Biochemist: What is the target, and where does the binder sit?

Structural biologist: It is a DUF403 domain-containing protein from Sulfolobaceae. A 72-residue minibinder is modelled against a mostly helical site, where aromatic side chains lie beside charged ones. All structures and binding outcomes here are computed, and none is measured.

Biochemist: The target sequence is: MISKSTSYKIFWAGRYLERIENLSRTCLLLLDKGLPLQDFQKYLGINEDIVKYIQRNFEIMREDIRSFGNEKVMNAVASLEGAVYSSKESREYFASVLRFTLLLGEIIEDEISPKNIVNIPKKQEEIKTQSNS

The starting binder is: MDLLEELIELDNEADNVKDDESADKKMKELIKIVKDILEQGKLDRNSLVIRAVLRGIKFVKKFSDGMEEIFK

A model of the two together, with the target as the first chain:
Amino acid sequence: MISKSTSYKIFWAGRYLERIENLSRTCLLLLDKGLPLQDFQKYLGINEDIVKYIQRNFEIMREDIRSFGNEKVMNAVASLEGAVYSSKESREYFASVLRFTLLLGEIIEDEISPKNIVNIPKKQEEIKTQSNS
Amino acid sequence: MDLLEELIELDNEADNVKDDESADKKMKELIKIVKDILEQGKLDRNSLVIRAVLRGIKFVKKFSDGMEEIFK
Repeated sequence: MISKSTSYKIFWAGRYLERIENLSRTCLLLLDKGLPLQDFQKYLGINEDIVKYIQRNFEIMREDIRSFGNEKVMNAVASLEGAVYSSKESREYFASVLRFTLLLGEIIEDEISPKNIVNIPKKQEEIKTQSNS
Repeated sequence: MDLLEELIELDNEADNVKDDESADKKMKELIKIVKDILEQGKLDRNSLVIRAVLRGIKFVKKFSDGMEEIFK
């Protein structure tokens, strides 16, 4: 069931997803330069530990995605959750979060944009003639 | 009265929104100001906030394109 609240939740999901992607990517870059993450936190006005901030943003995003996500999307959310709450540290943590955030974004774009059956690449690779109706 | 400073303030307000009506209104405000910034061709050190709003717009457009015969 789609409502006005579902429409804005799709927007918010994209907003939080991009934020998590950029935070994890930037933290990886700072660690490569040997720079403390606190400078990045100050630049963004973040007043808490960056990992805690990522976790809070993930929780909000997950609630928004529940309003529109199918099983495939929610499975990708669960994979990202594993990375977000992992006990990994430093670069491995942010690399894992980044990887699964990128994957989730691709899956959301595929699943919330129902394509014409003729234009579904998976079906064209398997059953070319079945989309004629 | 810089549009980028206004965007940051709206983005912070959006993080504190507590109900559906306020969230929908804030979404529309964020979209409008980002469009205004892009029309002016401004680049800024706060690109994370702009990119986040653009990703939200992209998601909504992909959803709306699935219903594109209605909106376009």

How would you characterise the effect of binder changes D20W, R51Y, I57Y and K58N?

Structural biologist: Very unfavourable: predicted binding suffers greatly, and no reliable pose emerges. Originally, binder D20 hydrogen-bonds to target Y8, R51 and K58 form salt bridges with target E18 and E109, and I57 grazes target F11. Losing those polar pairings probably hurts. The start remains the working design.

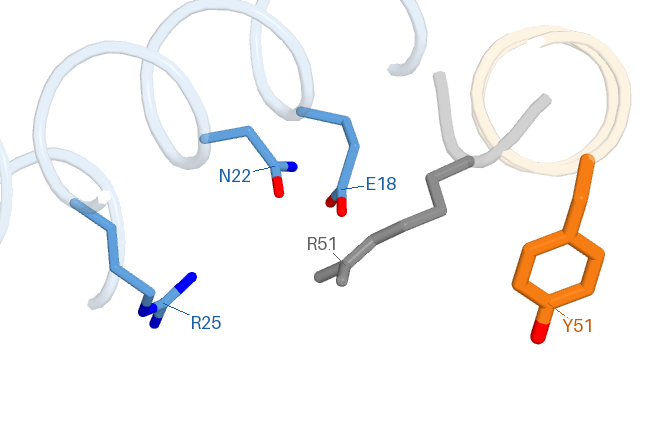
R51Y overlaid on the earlier pose near target E18, N22 and R25, with the old side chain gray, the new orange and the target's residues blue. Only one of the repeated predictions is pictured each time, with dashes for its possible hydrogen bonds; a bond that most other predictions lack is treated as absent in the text.

Biochemist: Do D24Y, I33V and R55K enhance affinity?

Structural biologist: Yes, predicted affinity is enhanced, and this becomes the working design. In binder helix 2, D24 only brushes target Y8, whereas the larger Y24 rests against target K4. Position 33 makes no lasting contact. Binder K55 keeps the salt bridge to target E109 but loses those to target E18 and E21. The tyrosine's packing may outweigh that loss.

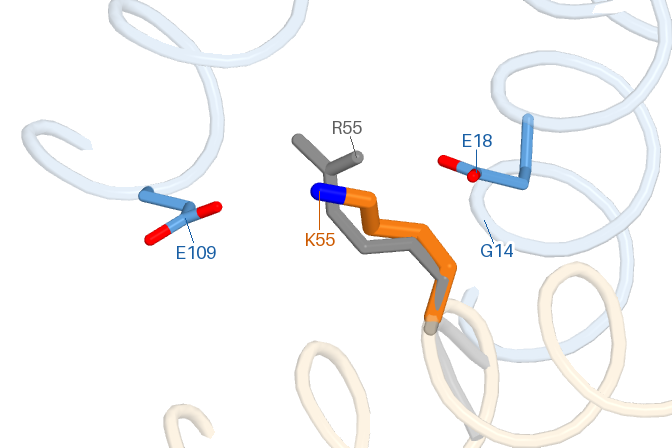
R55K near target G14, E18 and E109, with the old binder overlaid on the new pose.

Biochemist: In what direction, if any, would A14D, A23Y and I31F move binding?

Structural biologist: Sharply downward in the prediction, with no trustworthy placement. Binder A14, A23 and I31 lie against target W12, Y8 and F11 respectively. Adding charge and bulk probably disrupts the close fit against those rings.

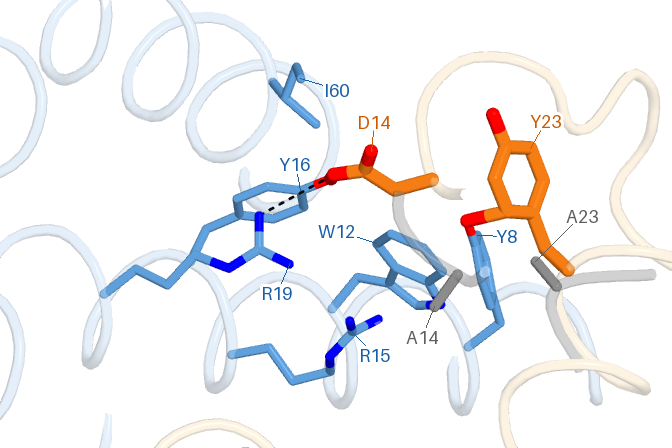
A23Y and A14D near target Y8, W12, R15 and Y16.

Biochemist: I'm deciding whether to order the design with S22E and E68D. Does it bind better or worse?

Structural biologist: Better, by prediction, so both changes carry forward. These positions, in binder helices 2 and 4, have no steady contact with the target before or after, so contacts don't explain the gain.

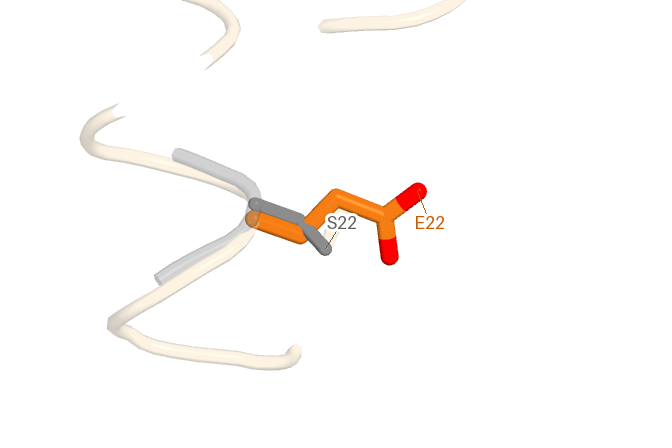
S22E, with no target residue close enough to draw.

Biochemist: What is the effect of L30W, F59N and F63L?

Structural biologist: Strongly unfavourable for predicted binding, and the pose becomes uncertain. Binder L30 contacts target F11. In helix 3, F59 nestles among target A13, G14, L17, I108 and E109, while F63 covers target I2 and I10. A small, polar asparagine probably fills F59's largely hydrophobic pocket poorly, though the changes aren't separated.

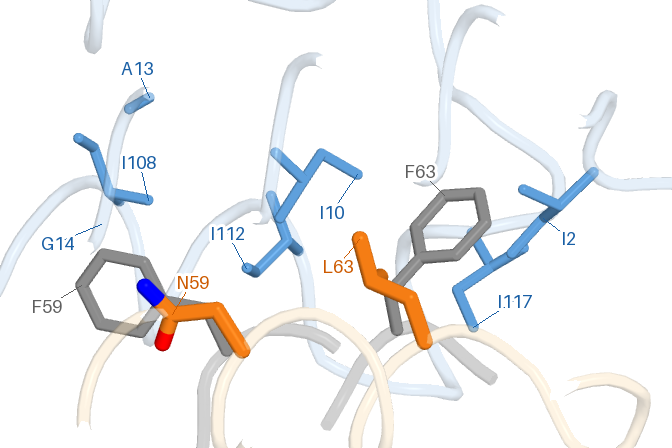
F63L and F59N near target I2, I10, A13, G14 and I108.

Biochemist: Do A14L, I31M and R51K give higher affinity than the working design?

Structural biologist: No, computed affinity is greatly diminished. Binder L14 reaches beyond target W12 to F11 and R15, and M31 keeps the contact with target F11. Binder K51 still touches target E18 but lacks arginine's salt bridge. That loss, or crowding at position 14, could outweigh the added contacts.

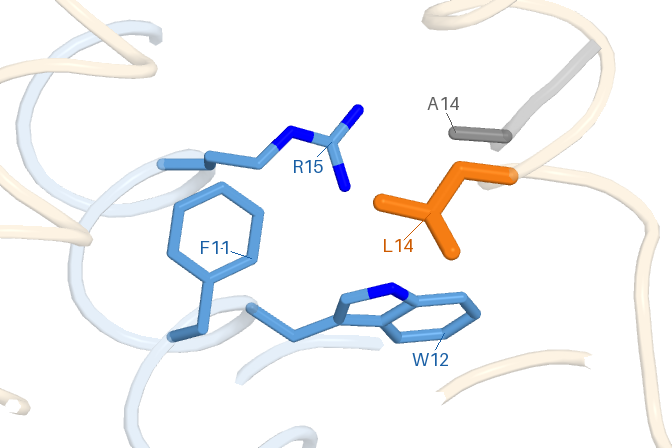
A14L beside target F11, W12 and R15.

Biochemist: Which way, if any, would D11S, L48P, V60L and G66E move binding?

Structural biologist: Upward, as modelled, and all four join the working design. Binder L60 retains valine's contacts with target I10 and F11 and adds S7. Binder S11 hydrogen-bonds to target R15, giving up salt bridges to R15 and R19. Binder P48 still meets target N22, and E66 now skims target M1 and I2. Elsewhere, helix 2 gains contacts with target S7 and W12, suggesting a snugger overall fit.

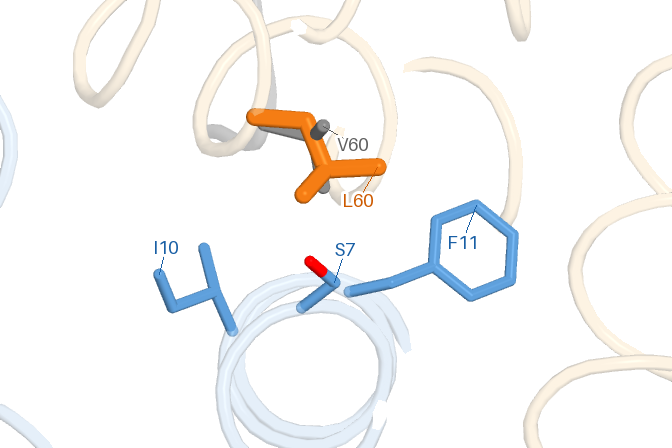
V60L beside target S7, I10 and F11.

Biochemist: If I order A14G, L38K, K55R and K62L together, should I expect better or worse binding?

Structural biologist: Worse; predicted binding drops. Binder R55 regains salt bridges to target E18, E21 and E109, and L62 adds target S113 to lysine's contacts. However, binder G14 lacks alanine's methyl group and hardly reaches target W12. Position 38 stays off the interface, where replacing leucine with a charge might unsettle the binder's fold.

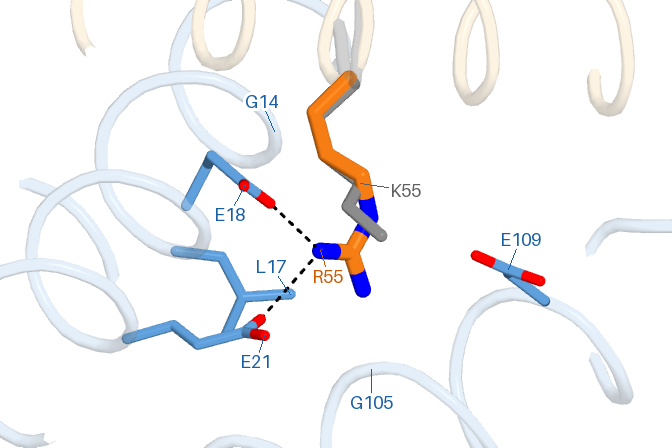
K55R near target G14, E18, E21 and E109.

Biochemist: How would you characterise E6R, A14G, L30M and K62L?

Structural biologist: Neutral: predicted binding is essentially unaltered, so the working design stays. Binder position 6 remains off the interface, M30 keeps target F11 and R15, and L62 keeps target E109 and I112. Glycine again loosens the contact with target W12, which binder K26 now meets. Since A14G and K62L recur here, the previous drop may owe more to L38K or K55R.

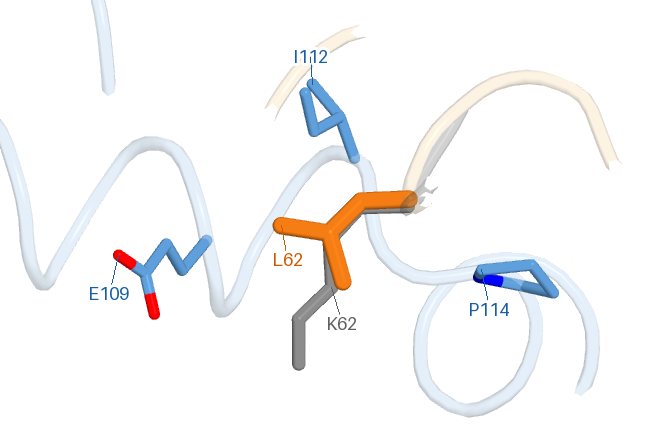
K62L near target E109, I112 and P114.

Biochemist: Is affinity enhanced by A14W and F59Y?

Structural biologist: No, it is predicted to fall steeply. Despite its size, binder W14 scarcely touches target W12, where alanine fits closely. Binder Y59 loses target A13 and picks up I112, while binder M27, K58 and M67 each lose some packing. Tryptophan's bulk or tyrosine's hydroxyl may push the binder out of position.

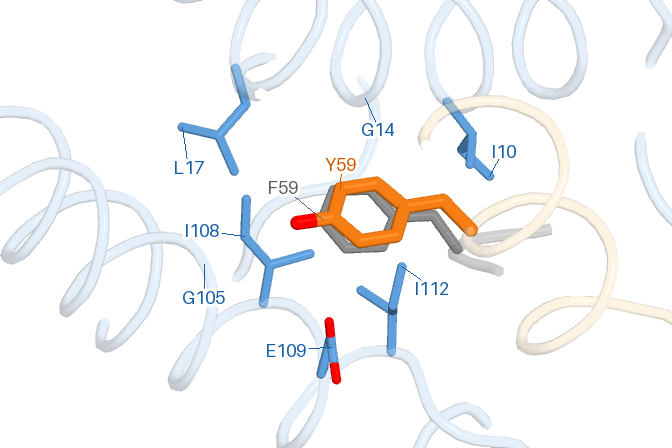
F59Y among target G14, L17, I108, E109 and I112.

Biochemist: Where would Y24V, M27E and F63P take binding?

Structural biologist: Far downward, in the prediction. Binder V24 trades target K4 and S7 for Y8. Binder E27 loses target S7 and puts a charge against Y8 and F11. Binder P63 meets target K115, abandoning phenylalanine's contacts with target I2, I10, I112 and I117. Lost hydrophobic packing is a plausible cause, and proline may also distort helix 3.

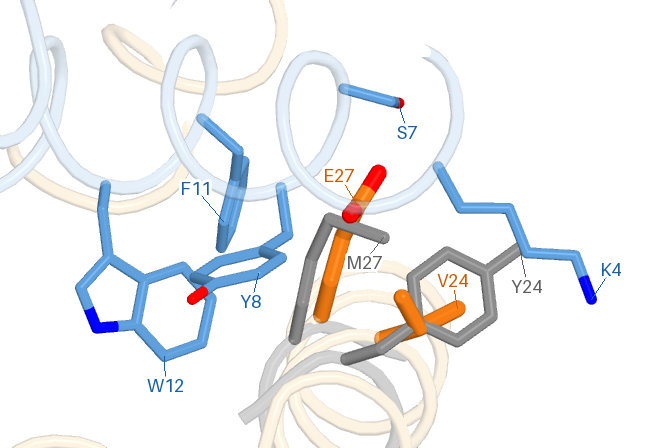
M27E and Y24V near target K4, S7, Y8 and F11.

Biochemist: Suppose I order the design with D2T and K28E. Better or worse?

Structural biologist: Neither; expected binding is about the same, and the changes aren't kept. Binder position 2, in a loop, and position 28, in helix 2, make no persistent target contact in either form.

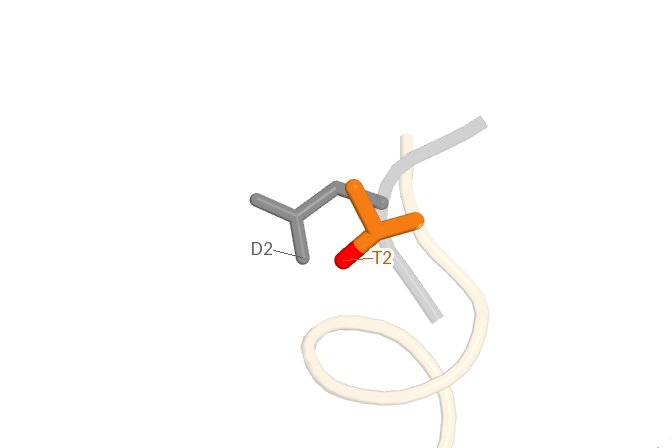
D2T, with no target residue within drawing range.

Biochemist: What effect do N16E, E21D, K25D and M67Y have?

Structural biologist: A neutral one on modelled binding, so the working design stands. Shortening binder E21 loses its salt bridge to target K4, and position 67 switches from target I2 to M1. Binder positions 16 and 25 remain out of steady contact. That salt bridge seems dispensable, at least in this combination.

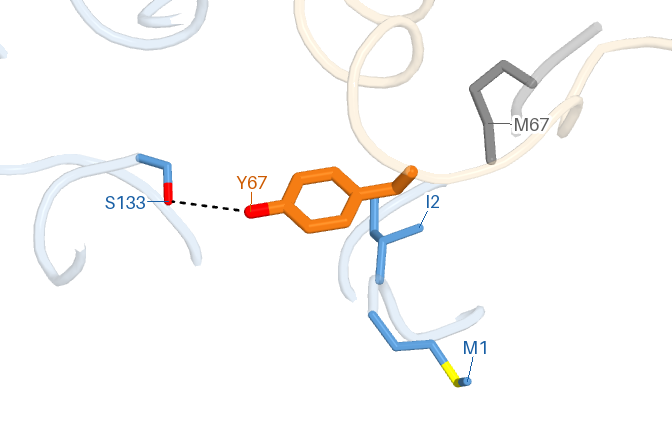
M67Y near target M1, I2 and S133, with the old binder overlaid on the new pose.

Biochemist: Does the design with V17T and K26L show enhanced affinity?

Structural biologist: No, predicted affinity is comparable, and neither change carries forward. Binder loop position 17 stays clear of the target, and either side chain at 26 merely grazes target W12, so the interface changes little.

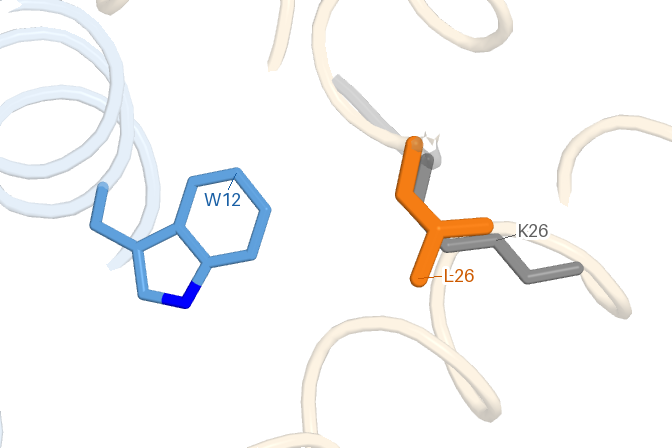
K26L beside target W12.

Biochemist: In what direction, if any, do L30E, R51H, V53Q and S64F shift binding?

Structural biologist: Steeply downward, as computed, leaving no dependable pose. In the working design, L30 and V53 press against target F11, R51 pairs with target E18, and S64 brushes target P114. Surrounding an aromatic ring with polar groups while removing a salt bridge is probably costly.

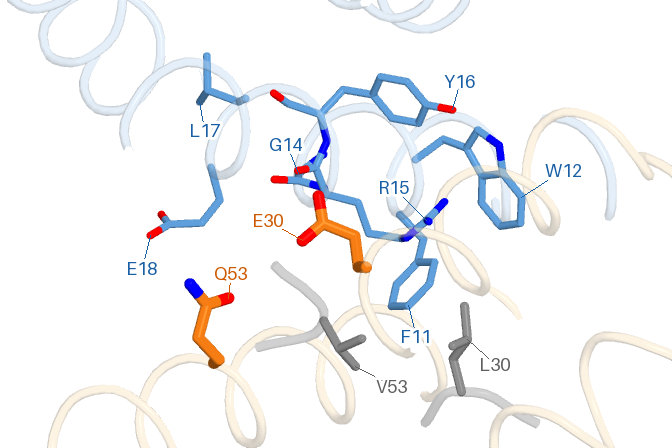
L30E and V53Q overlaid on the earlier pose near target F11, W12, R15 and E18.

Biochemist: I'm weighing an order for D15Y, E21M, R51K and K58Y. Would that design bind better or worse?

Structural biologist: Much worse, by prediction, and it cannot be placed reliably. Binder D15 normally pairs with target R15 and R19 and hydrogen-bonds to Y16. Binder E21, R51 and K58 pair with target K4, E18 and E109 respectively. Disturbing so much charge complementarity at once probably explains the drop.

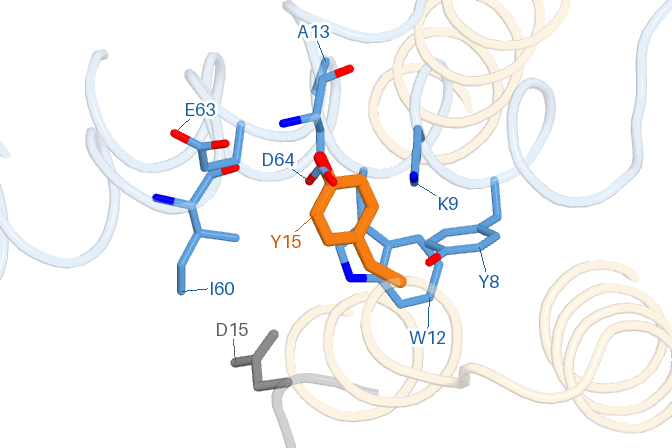
D15Y overlaid on the earlier pose near target Y8, K9, W12 and A13.

Biochemist: Which design comes out best overall?

Structural biologist: The one carrying D11S, S22E, D24Y, I33V, L48P, R55K, V60L, G66E and E68D. It is predicted to bind far better than the start, with a confidently modelled interface.

Its sequence is: MDLLEELIELSNEADNVKDDEEAYKKMKELIKVVKDILEQGKLDRNSPVIRAVLKGIKFLKKFSDEMDEIFK

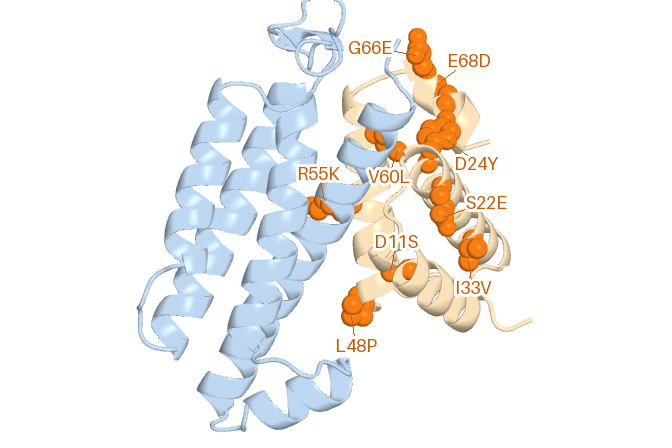
The final complex, with the target pale blue, the binder pale orange and side chains that differ from the start as orange spheres.

Biochemist: So what does this target want from a binder?

Structural biologist: The predictions favour a close hydrophobic fit bordered by complementary charges, though the grouped changes make individual roles inferences. Small binder residues A14 and A23 suit target W12, while nonpolar M27, L30, I31, V53 and L60 surround target F11. Phenylalanine at binder position 59 fills the pocket by target G14, and another at 63 covers the target's isoleucines. Binder Y24 adds packing against target K4 and S7.

Around that core, the favoured design has an acid at position 15 facing target R15 and R19, arginine at 51 facing target E18, and lysine at 58 facing target E109. The predictions argue against bulk or charge at binder position 14, polar groups against target F11, and replacing binder R51, F59 or F63. Extra salt bridges alone don't ensure better predicted binding.